Phage terminase small subunit: a self-test on binder design

One phenylalanine stands out on this site, a bare aromatic ring on a helix otherwise crowded with acids and bases. The target is the phage terminase small subunit from Enterobacteriaceae, part of the machinery that packages viral DNA. The binder is a 70-residue minibinder. Every structure and every outcome below is computed; none has been measured.

Target sequence: MMVTPAKRWQREQQALRKLREGKQMSGTAQDRRAAEFDLELDRRSLSEAGESHALRAEIKRDKLLPKWLPQVRRYLDAGEVYPYPPLVWCAIWLFDVGDFDAGIDYALKAIEQQQPMPENFASSMGAFVADTVREWAEGEYAAGRSVEPYFSRVFQLVTESWRLHEEITAKYYKLAAQLALRGEDGLQAKPTAFSNLDQLERAQELLQKASSTSKKAGVGTLLDKVTARIRALSRE

Starting design: MDLDSAAGDEARFILAIIRRYLRDLRDRARANGDDFDDAFRRALRIYFEAFREFYGDVDEDEFFRYFRDR

Structure prediction before any mutation:
Amino acid sequence: MMVTPAKRWQREQQALRKLREGKQMSGTAQDRRAAEFDLELDRRSLSEAGESHALRAEIKRDKLLPKWLPQVRRYLDAGEVYPYPPLVWCAIWLFDVGDFDAGIDYALKAIEQQQPMPENFASSMGAFVADTVREWAEGEYAAGRSVEPYFSRVFQLVTESWRLHEEITAKYYKLAAQLALRGEDGLQAKPTAFSNLDQLERAQELLQKASSTSKKAGVGTLLDKVTARIRALSRE
Amino acid sequence: MDLDSAAGDEARFILAIIRRYLRDLRDRARANGDDFDDAFRRALRIYFEAFREFYGDVDEDEFFRYFRDR
Repeated sequence: MMVTPAKRWQREQQALRKLREGKQMSGTAQDRRAAEFDLELDRRSLSEAGESHALRAEIKRDKLLPKWLPQVRRYLDAGEVYPYPPLVWCAIWLFDVGDFDAGIDYALKAIEQQQPMPENFASSMGAFVADTVREWAEGEYAAGRSVEPYFSRVFQLVTESWRLHEEITAKYYKLAAQLALRGEDGLQAKPTAFSNLDQLERAQELLQKASSTSKKAGVGTLLDKVTARIRALSRE
Repeated sequence: MDLDSAAGDEARFILAIIRRYLRDLRDRARANGDDFDDAFRRALRIYFEAFREFYGDVDEDEFFRYFRDR
């Protein structure tokens, strides 16, 4: 069917007005599909911004999150649950820009709603959060800095609520044990440098849980040394 | 109510989204003094591939011509 130039102009202006009105994502299939397309354009445009992680993080923080978070909040407030990719992507982007508080909050909402991960992601949302926070925490651990409050929050989810692959869970027990073996200056030290039995016994328990959770945990030598130190102190 | 008209309305919304992106791109290029033509072609190819995935095959030359305007 051929559309005259005047009718095409009128149709385009109507469509633009609906988009500008910030239309709440209703239950109609048309509105849901349009939001998915709008998001896909943003995702592909982000990929074309180049390979700089800093530039991509800047775009996520300054353009994408301010655009999409209000829409995600309206979706959550409306209460109807359906596949809603902006919720999942905003959770991922919040981690990418370093806002772990909001990132965990939105990730928990996505998990509660059983939102699908993006097609190219091999992991669940829980696995993504666990790996992201653990990798960050390992960096802070190596630098002698605090991993809180994010490590303890995610550790509880990984060990008590989520049913993640045993290798992921074992890595959380291992890192928790390593963190328990820090001096007051935050620096790493050999087990023989510590004389607090409560501290050593906590580390031993975490290492035992890591080992029993996965044989690939790689904690055998450290567990043996902690155990030997506890025995030496107990003879005193 | 015309169900074919509903499909036509969705297509118009998607094309309007693309026009908004291109308008914003043009406005940024003017403000920065950047080369708009190269950025326009790259952006339009991205939008064409996404449009194909969501709404099926369309003729590439017709899609590009529709947005070139002029």

The phenylalanine is the target's F37. Around it lie the target's R33, D38, E40, L41, D42 and R44, with K67 nearby. In the starting design, the binder reaches F37 from helix 1 with I14, I17 and I18, and from helix 2 with F51 and F54. Each question changes the best design so far, called the baseline. Try to answer before reading on.

1. What happens when helix 1 takes Y21→R and helix 2 takes A50→V?
Prediction: the design is expected to be a stronger binder, and it becomes the baseline. Y21 hydrogen-bonds to the target's D38, D42 and K67; R21 instead forms salt bridges with D38 and D42, though it sits near the like-charged K67. A50 touches only the target's R44, while V50 also reaches F37, E40 and L41. Added charge pairing and added greasy surface are both plausible reasons, and the pair cannot be separated.

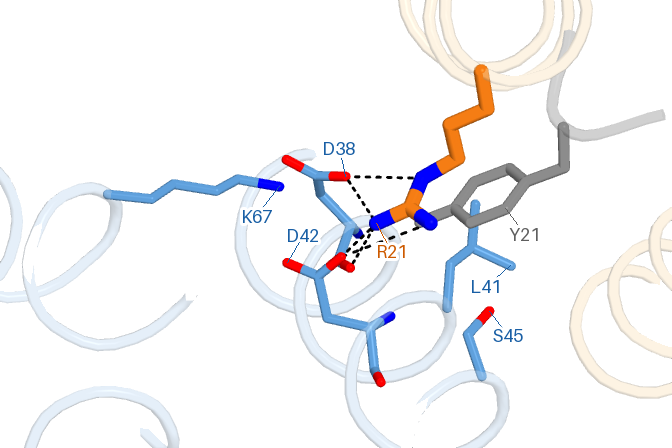
Close-up of Y21→R, with the old side chain gray, the new one orange, and the target's D38, L41, D42, S45 and K67 blue. In every panel, a dashed line is a polar contact in that particular model; only those that persist from model to model count as bonds in the text.

2. Does the baseline change with A6→Q in the first loop and I46→L in helix 2?
Prediction: affinity is predicted to stay about level, so the baseline stands. Position 6 has no steady target contact before or after. L46 keeps the packing of I46 on the target's R44 and E48, probably because the two side chains are so alike in size and greasiness. The pose shifts a little, and Y55 loses its packing on the target's F37.

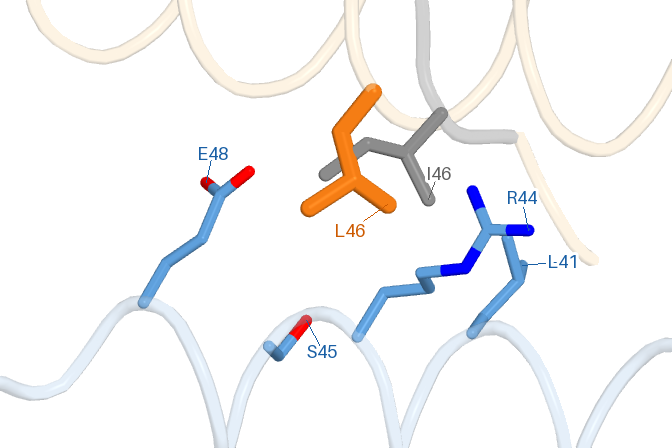
Close-up of I46→L beside the target's L41, R44, S45 and E48.

3. What if I46→L comes instead with D4→N, which removes a negative charge from the loop?
Prediction: the score hardly moves, and the baseline is kept. Neither D4 nor N4 holds a steady target contact here, and L46 again packs on the target's R44 and E48. In the shifted pose, F54 loses its backbone hydrogen bond to the target's R33. The contacts do not show what offsets that loss.

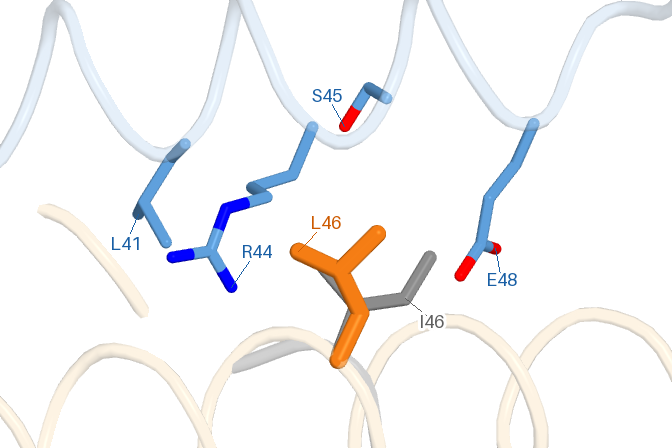
Close-up of I46→L, the old binder laid onto the new pose, with the target's L41, R44, S45 and E48.

4. How does the baseline respond to L3→Q in the loop and F51→Y in helix 2?
Prediction: the modelled interaction is about as strong as before, and the baseline does not change. L3 makes only a marginal contact with the target's Q13, and Q3 makes none. Y51 still packs on the target's F37, as F51 does, presumably because the aromatic ring is retained. Y55 loses its contact with the target's R33 as the pose shifts.

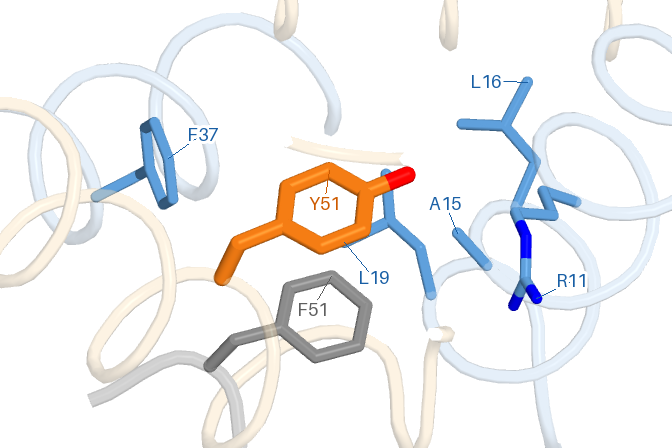
Close-up of F51→Y with the target's R11, A15, L16, L19 and F37.

5. What does the single mutation I14→F do in helix 1?
Prediction: this design comes out ahead and becomes the baseline. I14 packs on the target's A34 and F37; F14 keeps only F37. Several neighbouring contacts also go, including the bond from R21 to the backbone of D38 and the packing of Y55 on R33 and F37. The contact list alone therefore does not explain the gain, but an aromatic ring set against F37 is a likely reason.

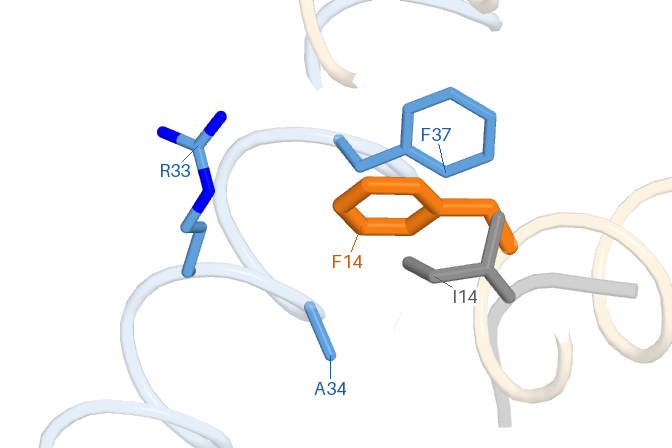
Close-up of I14→F, the old binder laid onto the new pose, with the target's R33, A34 and F37.

6. Can helix 1 take E10→R, a reversal of charge, together with F13→L?
Prediction: no real difference is expected, and the baseline remains. E10 forms a salt bridge with the target's R33; R10 has only a faint contact with Q30. F13 packs on the target's A15, K18 and Q30, while L13 holds Q30 and gains A34. F14 also gains packing on R33, which may help make up for the lost salt bridge.

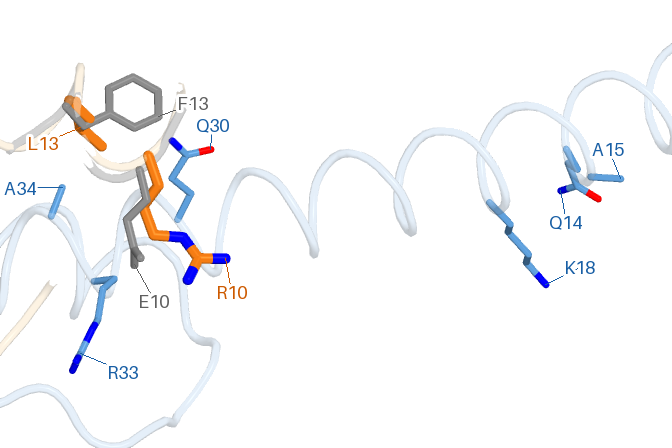
Close-up of F13→L and E10→R with the target's Q14, A15, K18, Q30, R33 and A34.

7. What if both neighbouring phenylalanines in helix 1 become polar, F13→T and F14→R?
Prediction: the design falls far behind, so the baseline is unchanged. T13 keeps only a slight contact with the target's A34. R14 still packs on F37 but now lies near the like-charged R33. F54 also loses its backbone bond to R33 and its packing on E36 and E40. Losing two aromatic rings while adding a positive charge beside R33 probably hurts, though the shares are unknown.

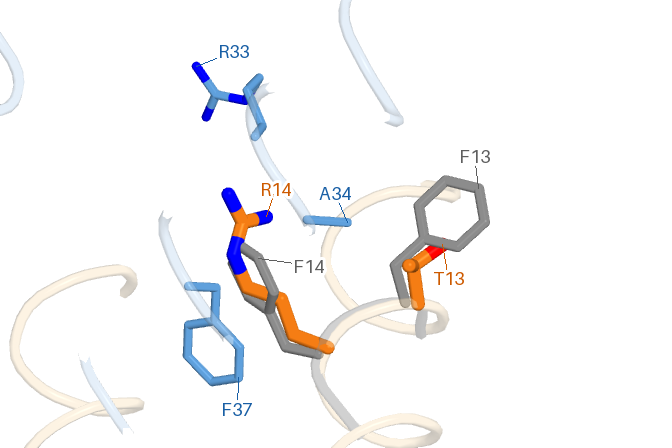
Close-up of F13→T and F14→R, the old binder laid onto the new pose, with the target's R33, A34 and F37.

8. What follows from R20→Y in helix 1 and F51→S in helix 2?
Prediction: predicted affinity falls sharply, and the baseline is retained. Position 20 has no steady target contact in either design. F51 packs on the target's F37, whereas S51 touches nothing steadily, and the binder is modelled in a different pose. A small polar side chain cannot replace the greasy surface of F51, which is a likely cause, but R20→Y may contribute.

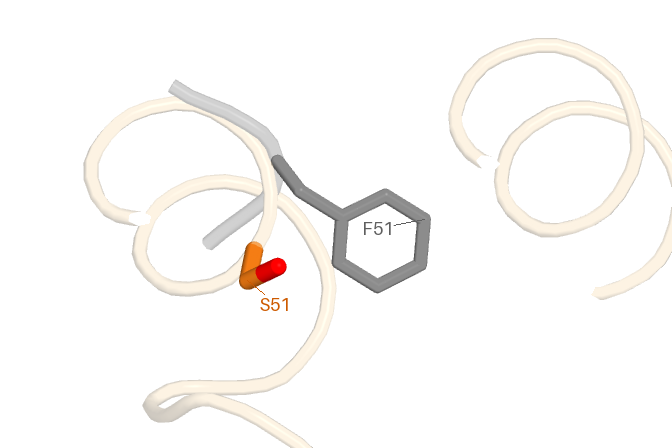
Close-up of F51→S, the old binder laid onto the new pose, with no target residue close enough to be drawn.

9. Is there room for one more carbon at position 50 of helix 2, with V50→L alone?
Prediction: the design is far inferior by the score, and the baseline holds. V50 packs on the target's F37, E40, L41 and R44. With L50 the model finds no placement it can trust, so there are no new contacts to compare. The longer side chain may simply be too large for this spot.

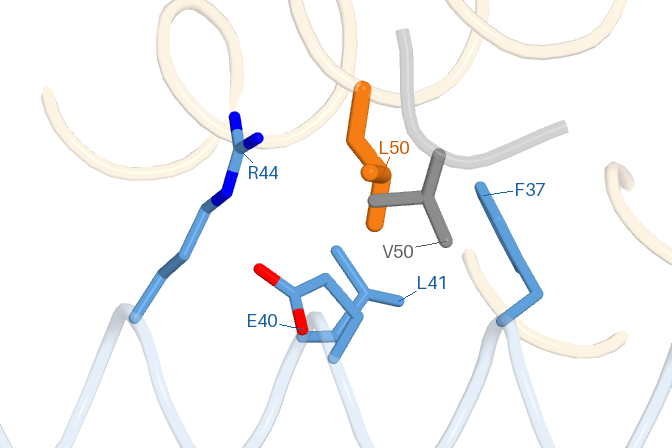
Close-up of V50→L with the target's F37, E40, L41 and R44.

10. What if helix 1 takes I18→Q and R28→Y?
Prediction: a much weaker binder is expected, and the baseline carries on. I18 packs on the target's F37, while R28 sits near the like-charged K63. The changed design has no reliable modelled pose. Placing a polar side chain where I18 meets F37 is the likelier problem, since R28 has no favorable contact to lose, but the two were not tested apart.

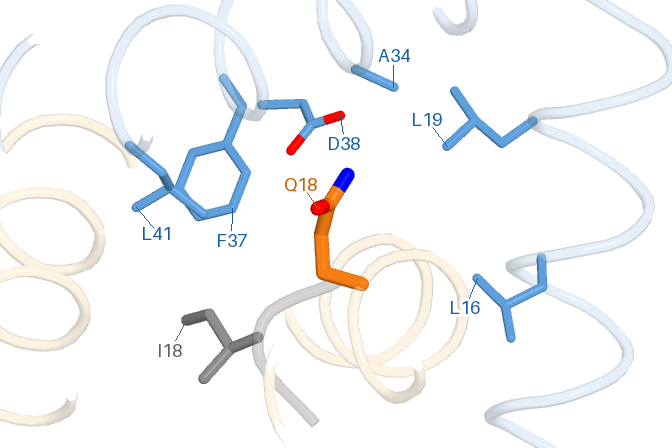
Close-up of I18→Q, laid onto the earlier design's pose, with the target's L16, L19, A34, F37, D38 and L41.

11. How does the baseline fare with D4→F in the loop and Y47→R in helix 2?
Prediction: it comes out far behind, and the baseline is not replaced. D4 packs on the target's V3, and Y47 packs on L41. No dependable pose is found for the pair, so the new contacts are unknown. Trading an aromatic ring for a charge against greasy L41 may be costly, but D4→F could share the blame.

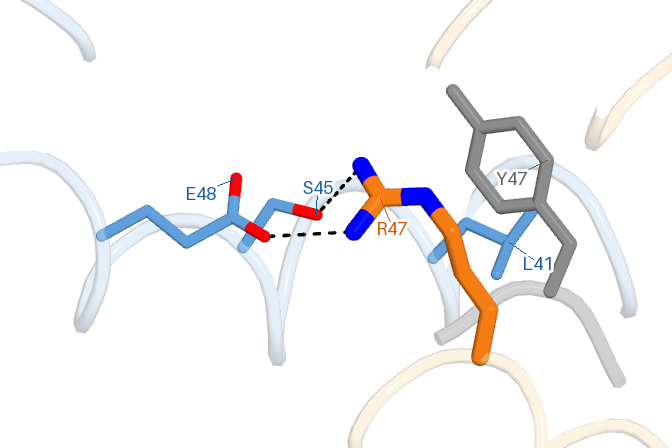
Close-up of Y47→R with the target's L41, S45 and E48.

12. Does A31→R, a large charged residue near the end of helix 1, change anything?
Prediction: the score is about the same, and the baseline stays. Neither A31 nor R31 makes a steady target contact, which fits the flat result. The pose shifts slightly, and F14 gains packing on the target's R33.

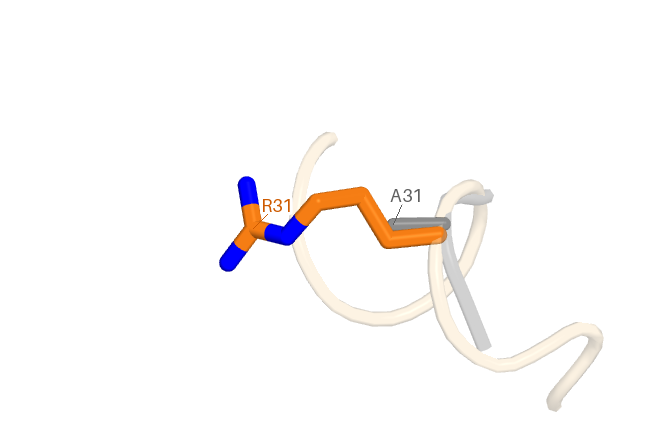
Close-up of A31→R, the old binder laid onto the new pose, with no target residue close enough to be drawn.

13. What do R12→N in helix 1 and Y66→L in helix 3 do together?
Prediction: binding is modelled as roughly unchanged, and the baseline is kept. R12 packs on the target's R11 despite the like charge; N12 only grazes R11 and A15. Y66 packs on R8, and L66 scarcely does. Relief of the R12–R11 repulsion may balance the lost packing, and F14 gains a contact with R33.

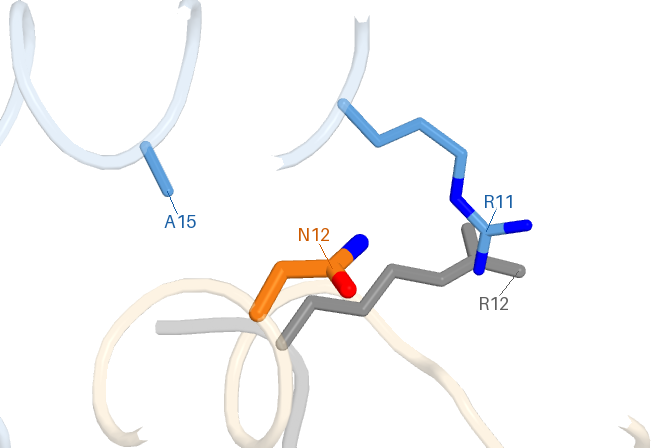
Close-up of R12→N with the target's R11 and A15.

14. What if position 21 changes again, R21→H, along with R70→Q at the tail?
Prediction: the modelled interaction gets stronger, and this design becomes the baseline. R21 has salt bridges with the target's D38 and D42 but lies near K67. H21 keeps a hydrogen bond to D38 and packs on L41 and D42. Position 70 has no steady contact either way. Histidine's weaker positive character may ease the strain with K67, although R20 now comes near that lysine and E10 loses its packing on R33.

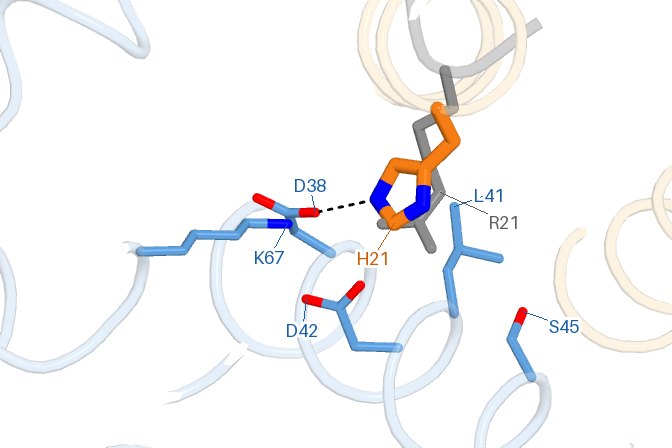
Close-up of R21→H with the target's D38, L41, D42, S45 and K67.

15. Can helix 1 take the shorter acid E10→D and the flexible F14→M?
Prediction: this is expected to be a weaker binder, so the baseline stands. D10 keeps the salt bridge with the target's R33. M14 packs on R33, A34 and F37, where F14 packs on F37 alone. More contacts thus accompany a poorer score; loss of the aromatic ring against F37 is one possible reason.

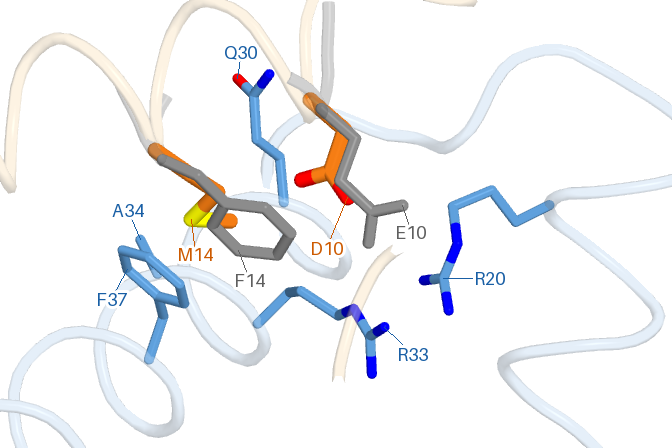
Close-up of F14→M and E10→D, the old binder laid onto the new pose, with the target's R20, Q30, R33, A34 and F37.

16. What happens with I17→V and I18→K, side by side in helix 1?
Prediction: affinity is predicted to drop steeply, and the baseline remains. I17 packs on the target's A34, F37 and D38, and I18 on F37. The changed design yields no pose worth trusting. A charged lysine in place of greasy I18 is the likelier fault, though the smaller V17 may add to it.

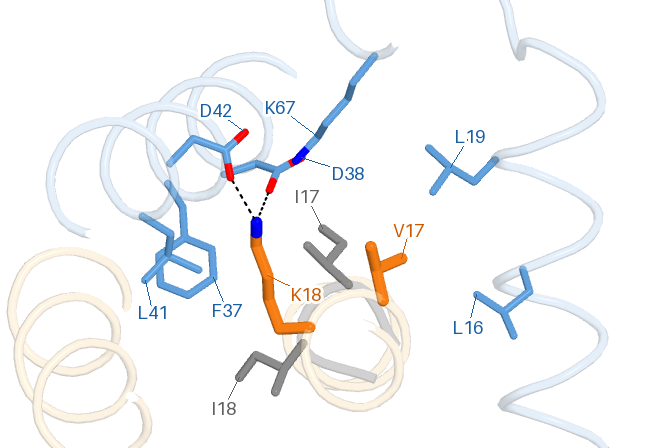
Close-up of I17→V and I18→K with the target's L16, L19, F37, D38, L41, D42 and K67.

17. Does a new negative charge in the first loop, A7→D, matter?
Prediction: it is neither superior nor inferior by the score, and the baseline is unchanged. Neither A7 nor D7 has a steady target contact, which fits the result. E10 regains packing on the target's R33, with no visible benefit.

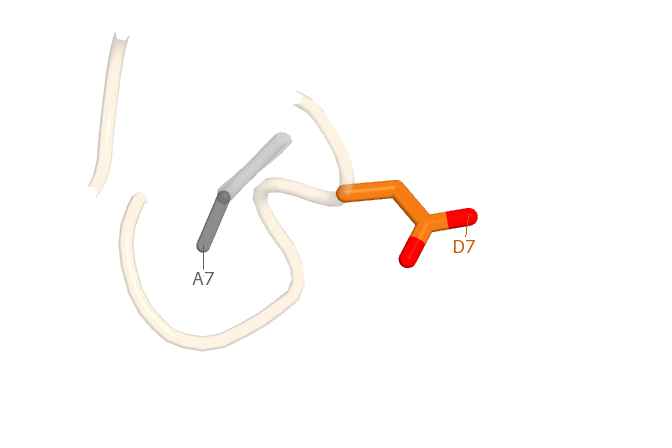
Close-up of A7→D, the old binder laid onto the new pose, with no target residue close enough to be drawn.

The best design overall is the one from question 14. It carries I14→F, Y21→H, A50→V and R70→Q, and is predicted to bind far better than the starting design.

Final design: MDLDSAAGDEARFFLAIIRRHLRDLRDRARANGDDFDDAFRRALRIYFEVFREFYGDVDEDEFFRYFRDQ

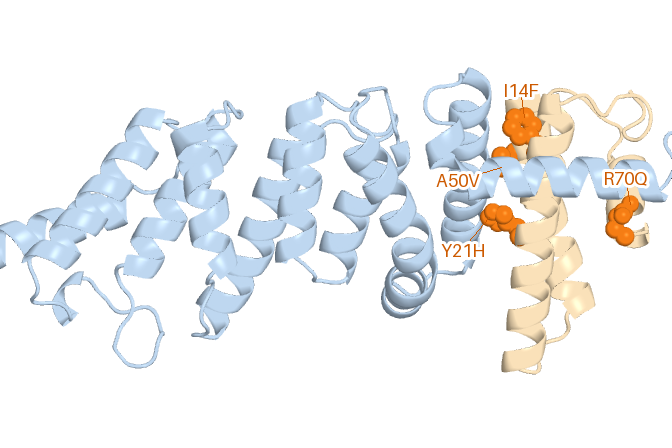
The whole final complex, with the target pale blue, the binder pale orange, and the side chains that differ from the start shown as orange spheres.

What does this target want from a binder? The predictions favor a greasy, partly aromatic surface around the target's F37. At position 14, phenylalanine is favored over isoleucine; methionine and arginine both score worse, each alongside another mutation. Position 51 appears to want an aromatic ring, since tyrosine is tolerated and serine is not, again in paired tests. I18 seems best left greasy, as both polar replacements fail in company. Position 50 favors valine: leucine alone is strongly disfavored, while the gain over alanine came with a second mutation.

Beside this patch, position 21 faces the target's acids D38 and D42, with K67 close by. A side chain that can bond to D38 without a strong positive charge looks best, and histidine leads there, though never tested alone. Position 46 accepts either isoleucine or leucine. The salt bridge from E10 to R33 looks reasonable but not proven essential, because E10→R with F13→L costs nothing visible. Changes at positions 6, 7 and 31, away from steady contact, bring little. Above all, the predictions advise against putting polar or charged side chains where the binder meets F37, and against extra bulk at position 50.